# Tuning a minibinder against RimP

The target is RimP from a Bacteroidia bacterium, a maturation factor that helps assemble the small ribosomal subunit. Its binding site includes an exposed strand edge beside a helix, a loop presenting a leucine, and a stretch near the C-terminus.

Target sequence: MLTESEVKALVETWLAGYTADADFFVERVEVAGDAVRVYIDRDAGIGLEECATVSRGLSAMLESEGVDAELEVSSPGLSEPIEHPRIFRKRLGSGVELLLTNRQKVRGVLQGYDGQQVEVLVMVKERPEGKKRSRLVERLEAYPLEEIRSVRVSFDK

Starting binder, 91 residues: RELRVEYPPFVPDEEGARALASVDTGPFDRFVEGARRSGRAPSLGEVLEAIRAILRQVDALDPARREVLFRALLEAYDAKVLPVVRQRVPR

In silico complex, binder last:
């Protein structure tokens, strides 16, 4: 009888071999008891037909390994925080909220991603030279990937 | 008063729910149903535009309340559309 960790590894291994297509990624795999849940995505989006193709392949593999499980394949929800770095390409130009590893939240418009750093246009308070009042100005801020725990969609205005 | 702080603004988001009840959600509802019928998840941009049509009707709300409404609409979209894309294989 395979453990939950062993089942998860089988699923992840199968998914790693599923396609060479560079815009496909696995957001996460969850195994709990006899339930296996797989969340897949593409930069261009995921539809019913690809979820069906993946579910057929995974179901056949799990059956061949003697795993008796309920399988679910879907895309991640738009309302959920995402930790996978590929989300930054998909969210480019959108309002986002970053959760940093120091637990601070950064809200702004995702302006860039170069594979190592994420650039966000944020509103900050600055006191211009010679002025007594602060005002809100736009500033482009860069955050290294290792400082970002997760990202979710935010309303930018 | 300490109990007012616990009640309406942040334990349940009643202001967002009340604001939604006062607006025309028809275009958003039709958008969601169209996505369900097609079996194709719309792009993020399409979903955001449908939500913006509602948020424009309440642009007088403070930004925090509009963010809560935005998230409620995203959650409603997910609840109705994700099942159409989802593939479930029973044991």
């Amino acid at each position: 009888m395979l453990t939950e960790s062993e089942v998860k590894a089988l699923v992840e291994t199968w998914l790693a071999g599923y396609t060479a297509d560079a815009d496909f990624f696995v957001e996460r795999v969850e195994v709990a008891g006899d339930a296996v849940r797989v969340y897949i995505d593409r930069d261009a989006g995921i539809g019913l037909e690809e979820c069906a193709t993946v579910s057929r392949g995974l179901s056949a593999m799990l059956e061949s390994e003697g795993v008796d499980a309920e399988l679910e394949v879907s895309s991640p929800g738009l309302s959920e925080p995402i930790e996978h770095p590929r989300i930054f390409r998909k969210r480019l130009g959108s309002g986002v909220e970053l959760l940093l590893t120091n637990r601070q939240k950064v809200r702004g418009v995702l302006q860039g991603y170069d594979g190592q750093q994420v650039e966000v246009l944020v509103m900050v308070k600055e006191r211009p030279e010679g002025k007594k009042r602060s005002r809100l100005v736009e500033r482009l801020e860069a955050y290294p990937l290792e400082e970002i725990r997760s990202v979710r969609v935010s309303f930018d205005k | 008063r300490e109990l007012r702080v616990e009640y309406p603004p942040f334990v349940p988001d009643e202001e967002g729910a009340r604001a939604l009840a006062s607006v025309d959600t028809g275009p958003f509802d039709r958008f969601v149903e169209g996505a369900r019928r097609s079996g194709r998840a719309p792009s993020l941009g399409e979903v955001l535009e449908a939500i913006r049509a509602i948020l424009r009707q309440v642009d007088a709300l403070d930004p925090a309340r509009r963010e809560v409404l935005f998230r409620a609409l995203l959650e409603a979209y997910d609840a109705k559309v994700l099942p159409v894309v989802r593939q479930r294989v029973p044991r």

All structures and changes in binding described here are computational predictions, not laboratory measurements. Each trial alters the best design so far and is compared with it.

## Trial 1: E67→Q

The binder substitution E67→Q, in helix 4, leaves the ranking about the same. The glutamate forms a salt bridge with target R107 and hydrogen bonds with target S154 and the F155 backbone, whereas glutamine holds no lasting contact. These polar links appear dispensable, though E67 stays.

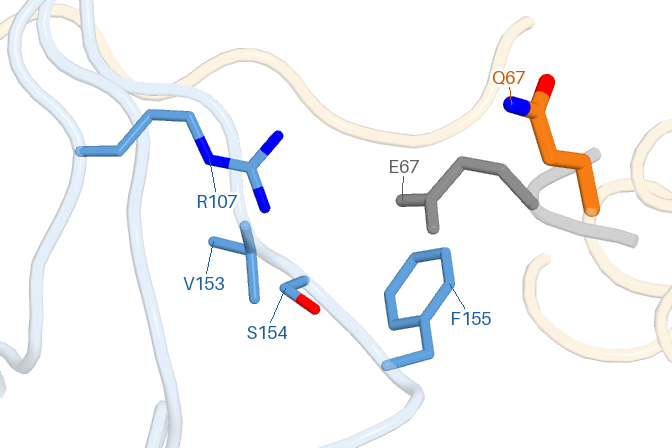
E67→Q near target R107, V153, S154 and F155, with the old side chain gray, the new one orange and target residues blue. Only one of the repeated predictions is pictured each time, with dashes for its possible hydrogen bonds; the text follows the consensus of the predictions, so the two can differ.

## Trial 2: F70→L and V89→N

With F70→L in helix 4 and V89→N in the tail, the binder ranks worse. F70 originally lies against target V153, S154 and F155, while V89 pairs its backbone with target L71. The variant cannot be placed reliably. Losing either the aromatic ring or the nonpolar valine could be responsible, and both substitutions are dropped.

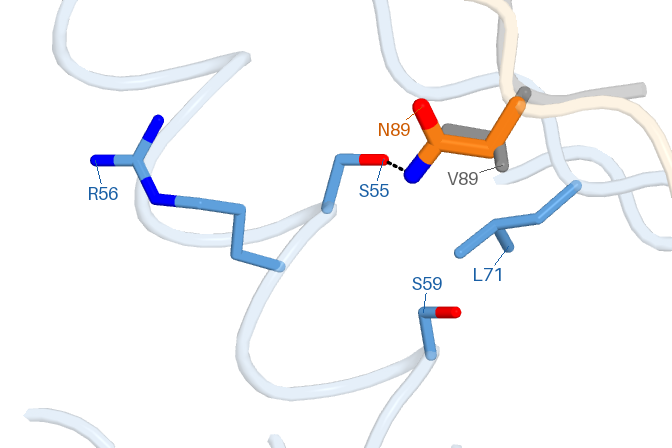
V89→N with target S55, R56, S59 and L71.

## Trial 3: V84→I

V84→I, in strand 2, is predicted to tighten binding and is carried forward. Both side chains only graze target L48, so the contacts do not explain the gain. Isoleucine does add nonpolar bulk while keeping the β-branched shape that suits strands.

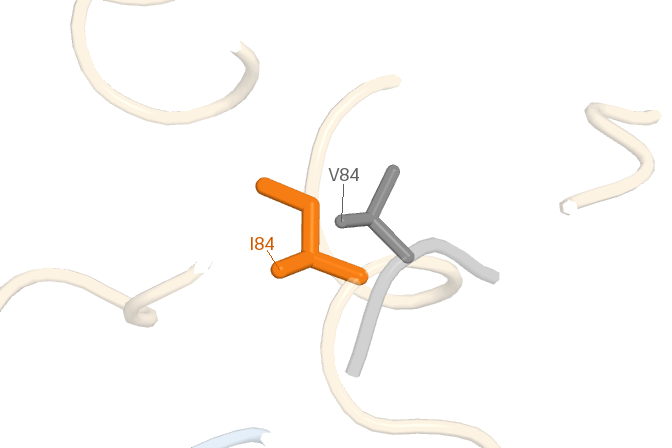
V84→I, with no target residue near enough to draw.

## Trial 4: Q87→E

Q87→E, also in strand 2, is expected to reduce affinity sharply and is discarded. Glutamine rests against target L48, C51, A52 and S55, with its backbone hydrogen-bonded to target V73. With glutamate, no dependable binding arrangement emerges. Since the two are similar in size, the likely problem is negative charge against a largely nonpolar patch.

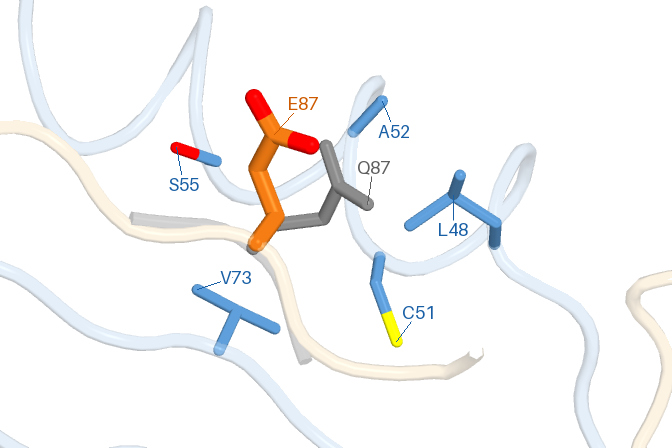
Q87→E beside target L48, C51, A52, S55 and V73.

## Trial 5: A60→P and L82→Q

Combining the loop substitutions A60→P and L82→Q gives a design that ranks far better, and both are kept. Position 60 has no stable target contact before or after. Position 82 skims target S75, P76 and G77, and as glutamine also brushes L78.

The larger change is that the binder shifts on the target. Binder L3 now meets target A52 and R56, and binder R4 forms a salt bridge with target E70. The backbone of binder Q87 pairs with target L71 instead of V73, so the strand pairing has slid by two residues. Proline may stiffen its loop, but neither substitution can be credited alone.

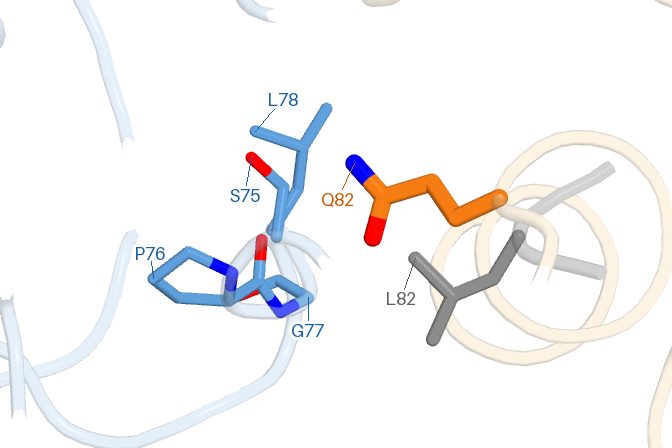
L82→Q alongside target S75, P76, G77 and L78.

## Trial 6: P83→I

The binder is predicted to bind more weakly with P83→I, just before strand 2. Either residue touches target L48, and the variant even adds a hydrogen bond from binder Q82 to the target S75 backbone, though binder Q87 loses contact with target S59. Proline's restricted backbone may help position the strand, and it is retained.

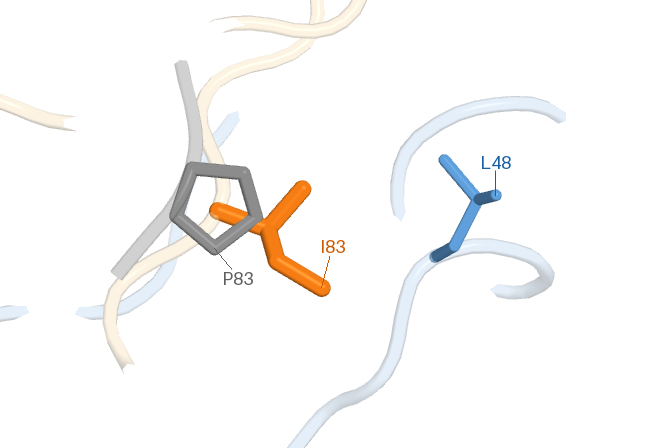
P83→I next to target L48.

## Trial 7: L74→I and P83→I

Pairing L74→I in helix 4 with P83→I ranks worse, so neither is adopted. Binder L74 reaches target L78, S79 and V153, but isoleucine, which branches nearer the backbone, misses V153. Binder I83 touches target G47 as well as L48. Because P83→I already ranks worse alone, the effect of L74→I remains uncertain.

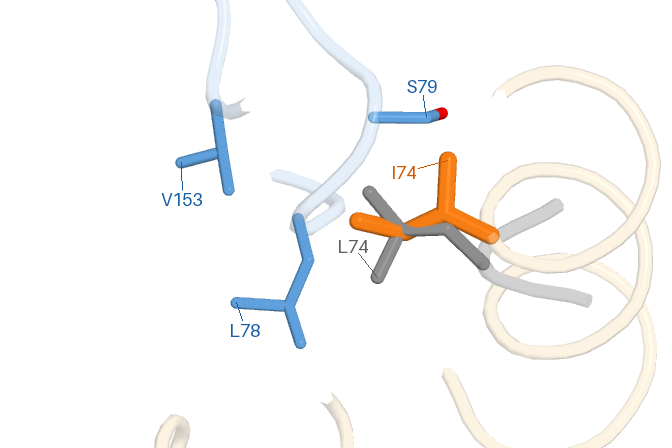
L74→I among target L78, S79 and V153.

## Trial 8: P90→L

P90→L, in the tail, makes little difference to predicted affinity. Proline touches target E63, and leucine extends that contact to G66, V67 and D68. This acidic stretch probably offers a hydrophobic side chain little reward, and P90 stays.

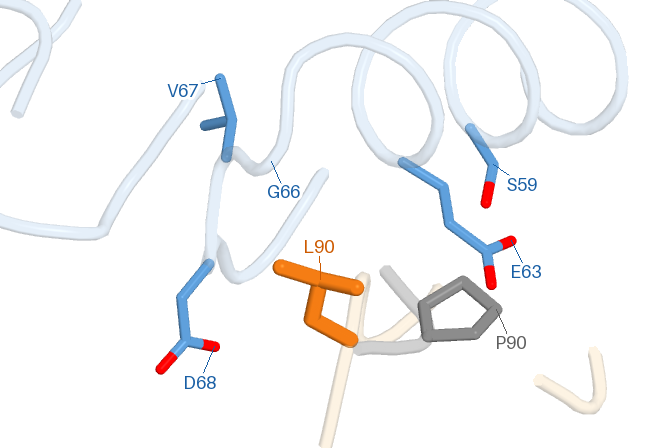
P90→L with target S59, E63, G66, V67 and D68.

## Trial 9: R52→D

Reversing a charge in helix 3 with R52→D leaves the ranking essentially level. Neither residue engages the target consistently, which plausibly explains the tolerance. The substitution is not kept.

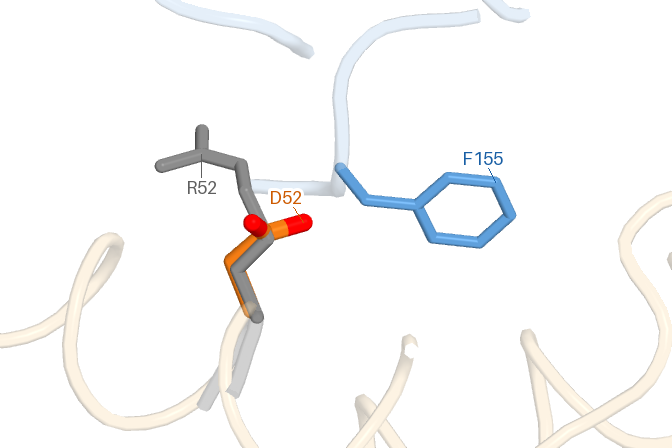
R52→D with target F155.

## Trial 10: R71→G

R71→G, in helix 4, is expected to leave affinity much as it is. Arginine's hydrogen bond to the target V153 backbone disappears, as does the one between binder E67 and target S154. Polar links here again seem to add little, perhaps because water can replace them. R71 remains.

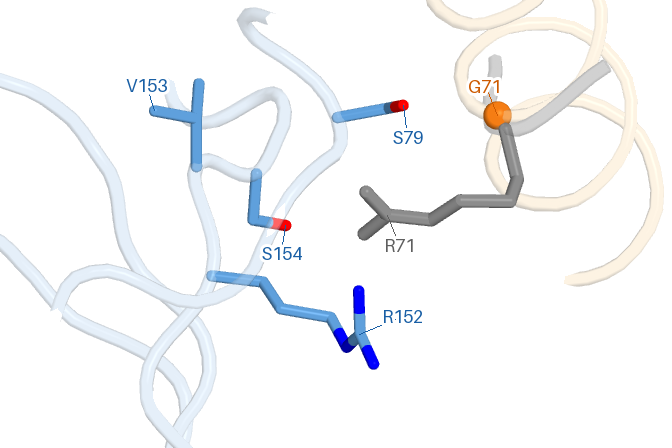
R71→G near target S79, R152, V153 and S154.

## Trial 11: Q87→V

A binder carrying Q87→V ranks about equal to the best design so far, which stands. Valine gives up glutamine's hydrogen bond to target S55 and contact with S59, but preserves the backbone pairing with target L71 and leans against that residue. The backbone pairing may be what matters most. Glutamate was tried before the binder shifted, so the two substitutions probe different surroundings.

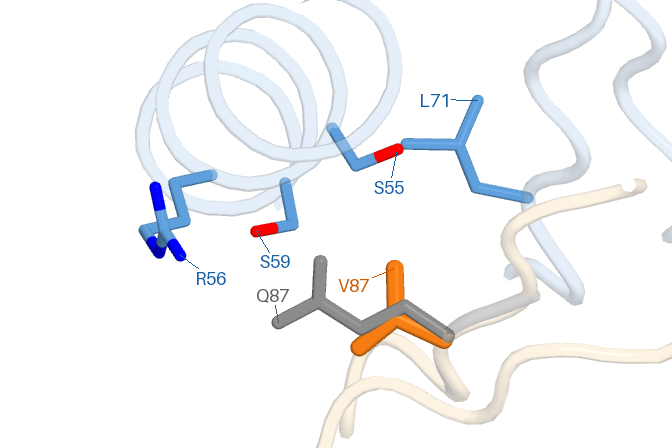
Q87→V beside target S55, R56, S59 and L71.

## Trial 12: R4→W

Predicted binding hardly changes with R4→W in strand 1. The salt bridge to target E70 is lost, and tryptophan finds no regular partner. Either the bridge is expendable or new contacts compensate, namely binder V85 with target A52 and binder Q87 with target S59. R4 is retained.

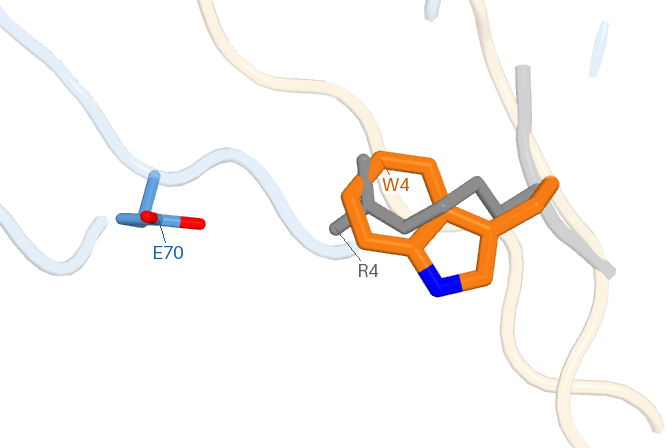
R4→W near target E70.

## Trial 13: L48→Y and R91→H

Together, binder L48→Y in helix 3 and R91→H at the C-terminus rank about the same and are set aside. Leucine only brushes target V153, whereas tyrosine meets target F155 and hydrogen-bonds to the S154 backbone. Histidine stays against target D68 but lacks arginine's salt bridge. A gain and a loss might cancel, or both might be negligible.

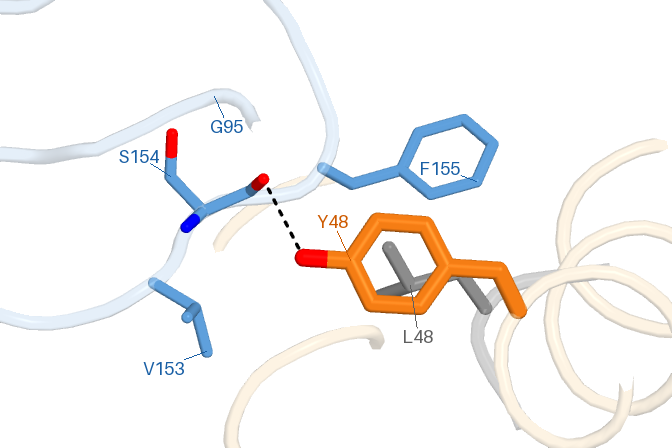
Binder L48→Y with target G95, V153, S154 and F155.

## Trial 14: Q82→I

Q82→I is expected to enhance affinity and joins the best design so far. Glutamine hovers at the target loop from S75 to L78, while isoleucine settles against G77. Backbone hydrogen bonds appear from binder G39 to target L48 and from binder P83 to target S74, along with a salt bridge from binder R71 to target E97.

Glycine leaves room for a nonpolar group to approach the target backbone. Leucine made only light contact here just before the shift, so shape or pose may matter as well as hydrophobicity.

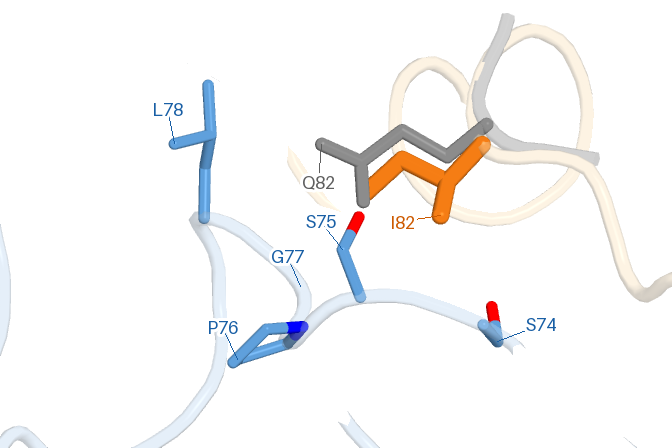
Q82→I alongside target S74, S75, P76, G77 and L78.

## Trial 15: L3→Y

Near the binder's N-terminus, L3→Y has no clear effect on the ranking. Leucine lies across target A52 and R56, while tyrosine keeps only A52. Despite added contacts elsewhere, the larger ring brings no apparent advantage, and L3 stays.

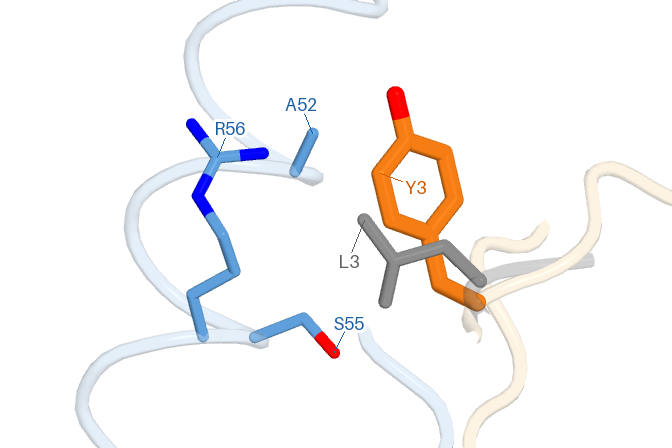
L3→Y near target A52, S55 and R56.

## Trial 16: E67→K

With E67→K, the binder is predicted to bind about as tightly as before. Glutamate bridges to target R107 but sits near the similarly charged target E97. Lysine instead places a positive charge beside R107, and binder R71 loses its links to target E97 and V153. These mixed surroundings may favor neither charge, and the substitution is dropped.

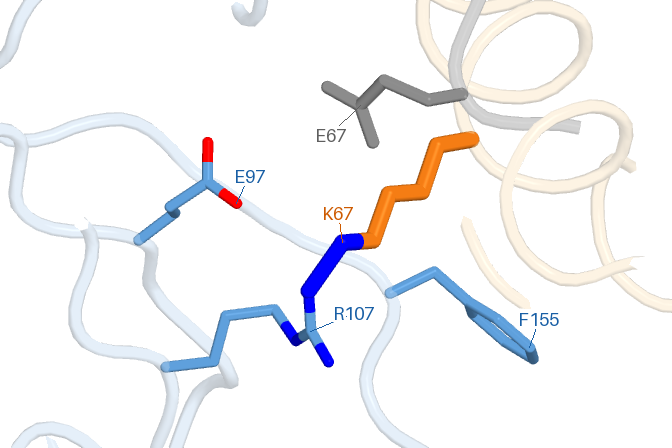
E67→K with target E97, R107 and F155.

## What RimP wants from a binder

The best design overall comes from trial 14. It carries A60→P, L82→I and V84→I relative to the start, ranks far better, and has a confidently predicted interface.

Final sequence: RELRVEYPPFVPDEEGARALASVDTGPFDRFVEGARRSGRAPSLGEVLEAIRAILRQVDPLDPARREVLFRALLEAYDAKVIPIVRQRVPR

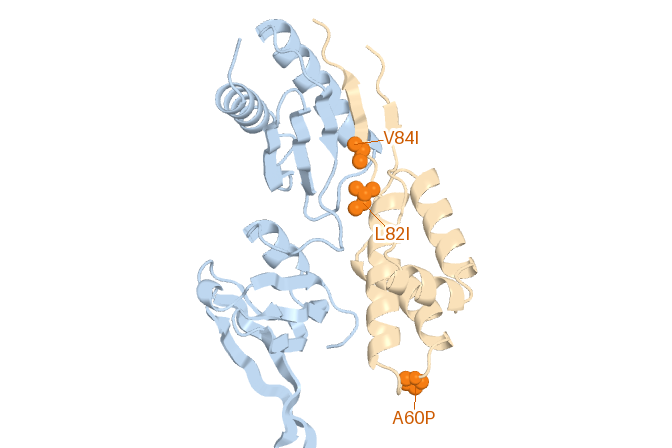
The final complex, with the target pale blue, the binder pale orange and side chains that differ from the start as orange spheres.

The predictions favor a binder that pairs a strand with the target's strand edge. The backbones of binder P83, V85, Q87 and V89 hydrogen-bond to target S74, V73, L71 and A69, respectively. The preferred entry into this strand is isoleucine at 82, proline at 83 and isoleucine at 84. Position 87 accepts uncharged glutamine or valine, while binder R86 and R88 complement acidic target residues, including E70. Proline at 60 is present in the best design, but its own contribution is unresolved.

The binder's helices supply nonpolar contacts: L44, V47, L74 and Y77 surround target L78, while binder L55 and F70 meet target F155. Binder D78 hydrogen-bonds to the backbone of target L78 and S79. Most of these positions are never varied, so their importance is inferred from the modelled structure.

The predictions argue against isoleucine at 83, against F70→L combined with V89→N, and against glutamate at 87, at least in the earlier pose. Substitutions at the charged binder positions 4, 52, 67 and 71 change little, as do bulkier residues at 3 and 90. Extra contacts alone do not ensure tighter predicted binding, and the clearest gains from single substitutions come from β-branched, nonpolar side chains where the binder's loop becomes its pairing strand.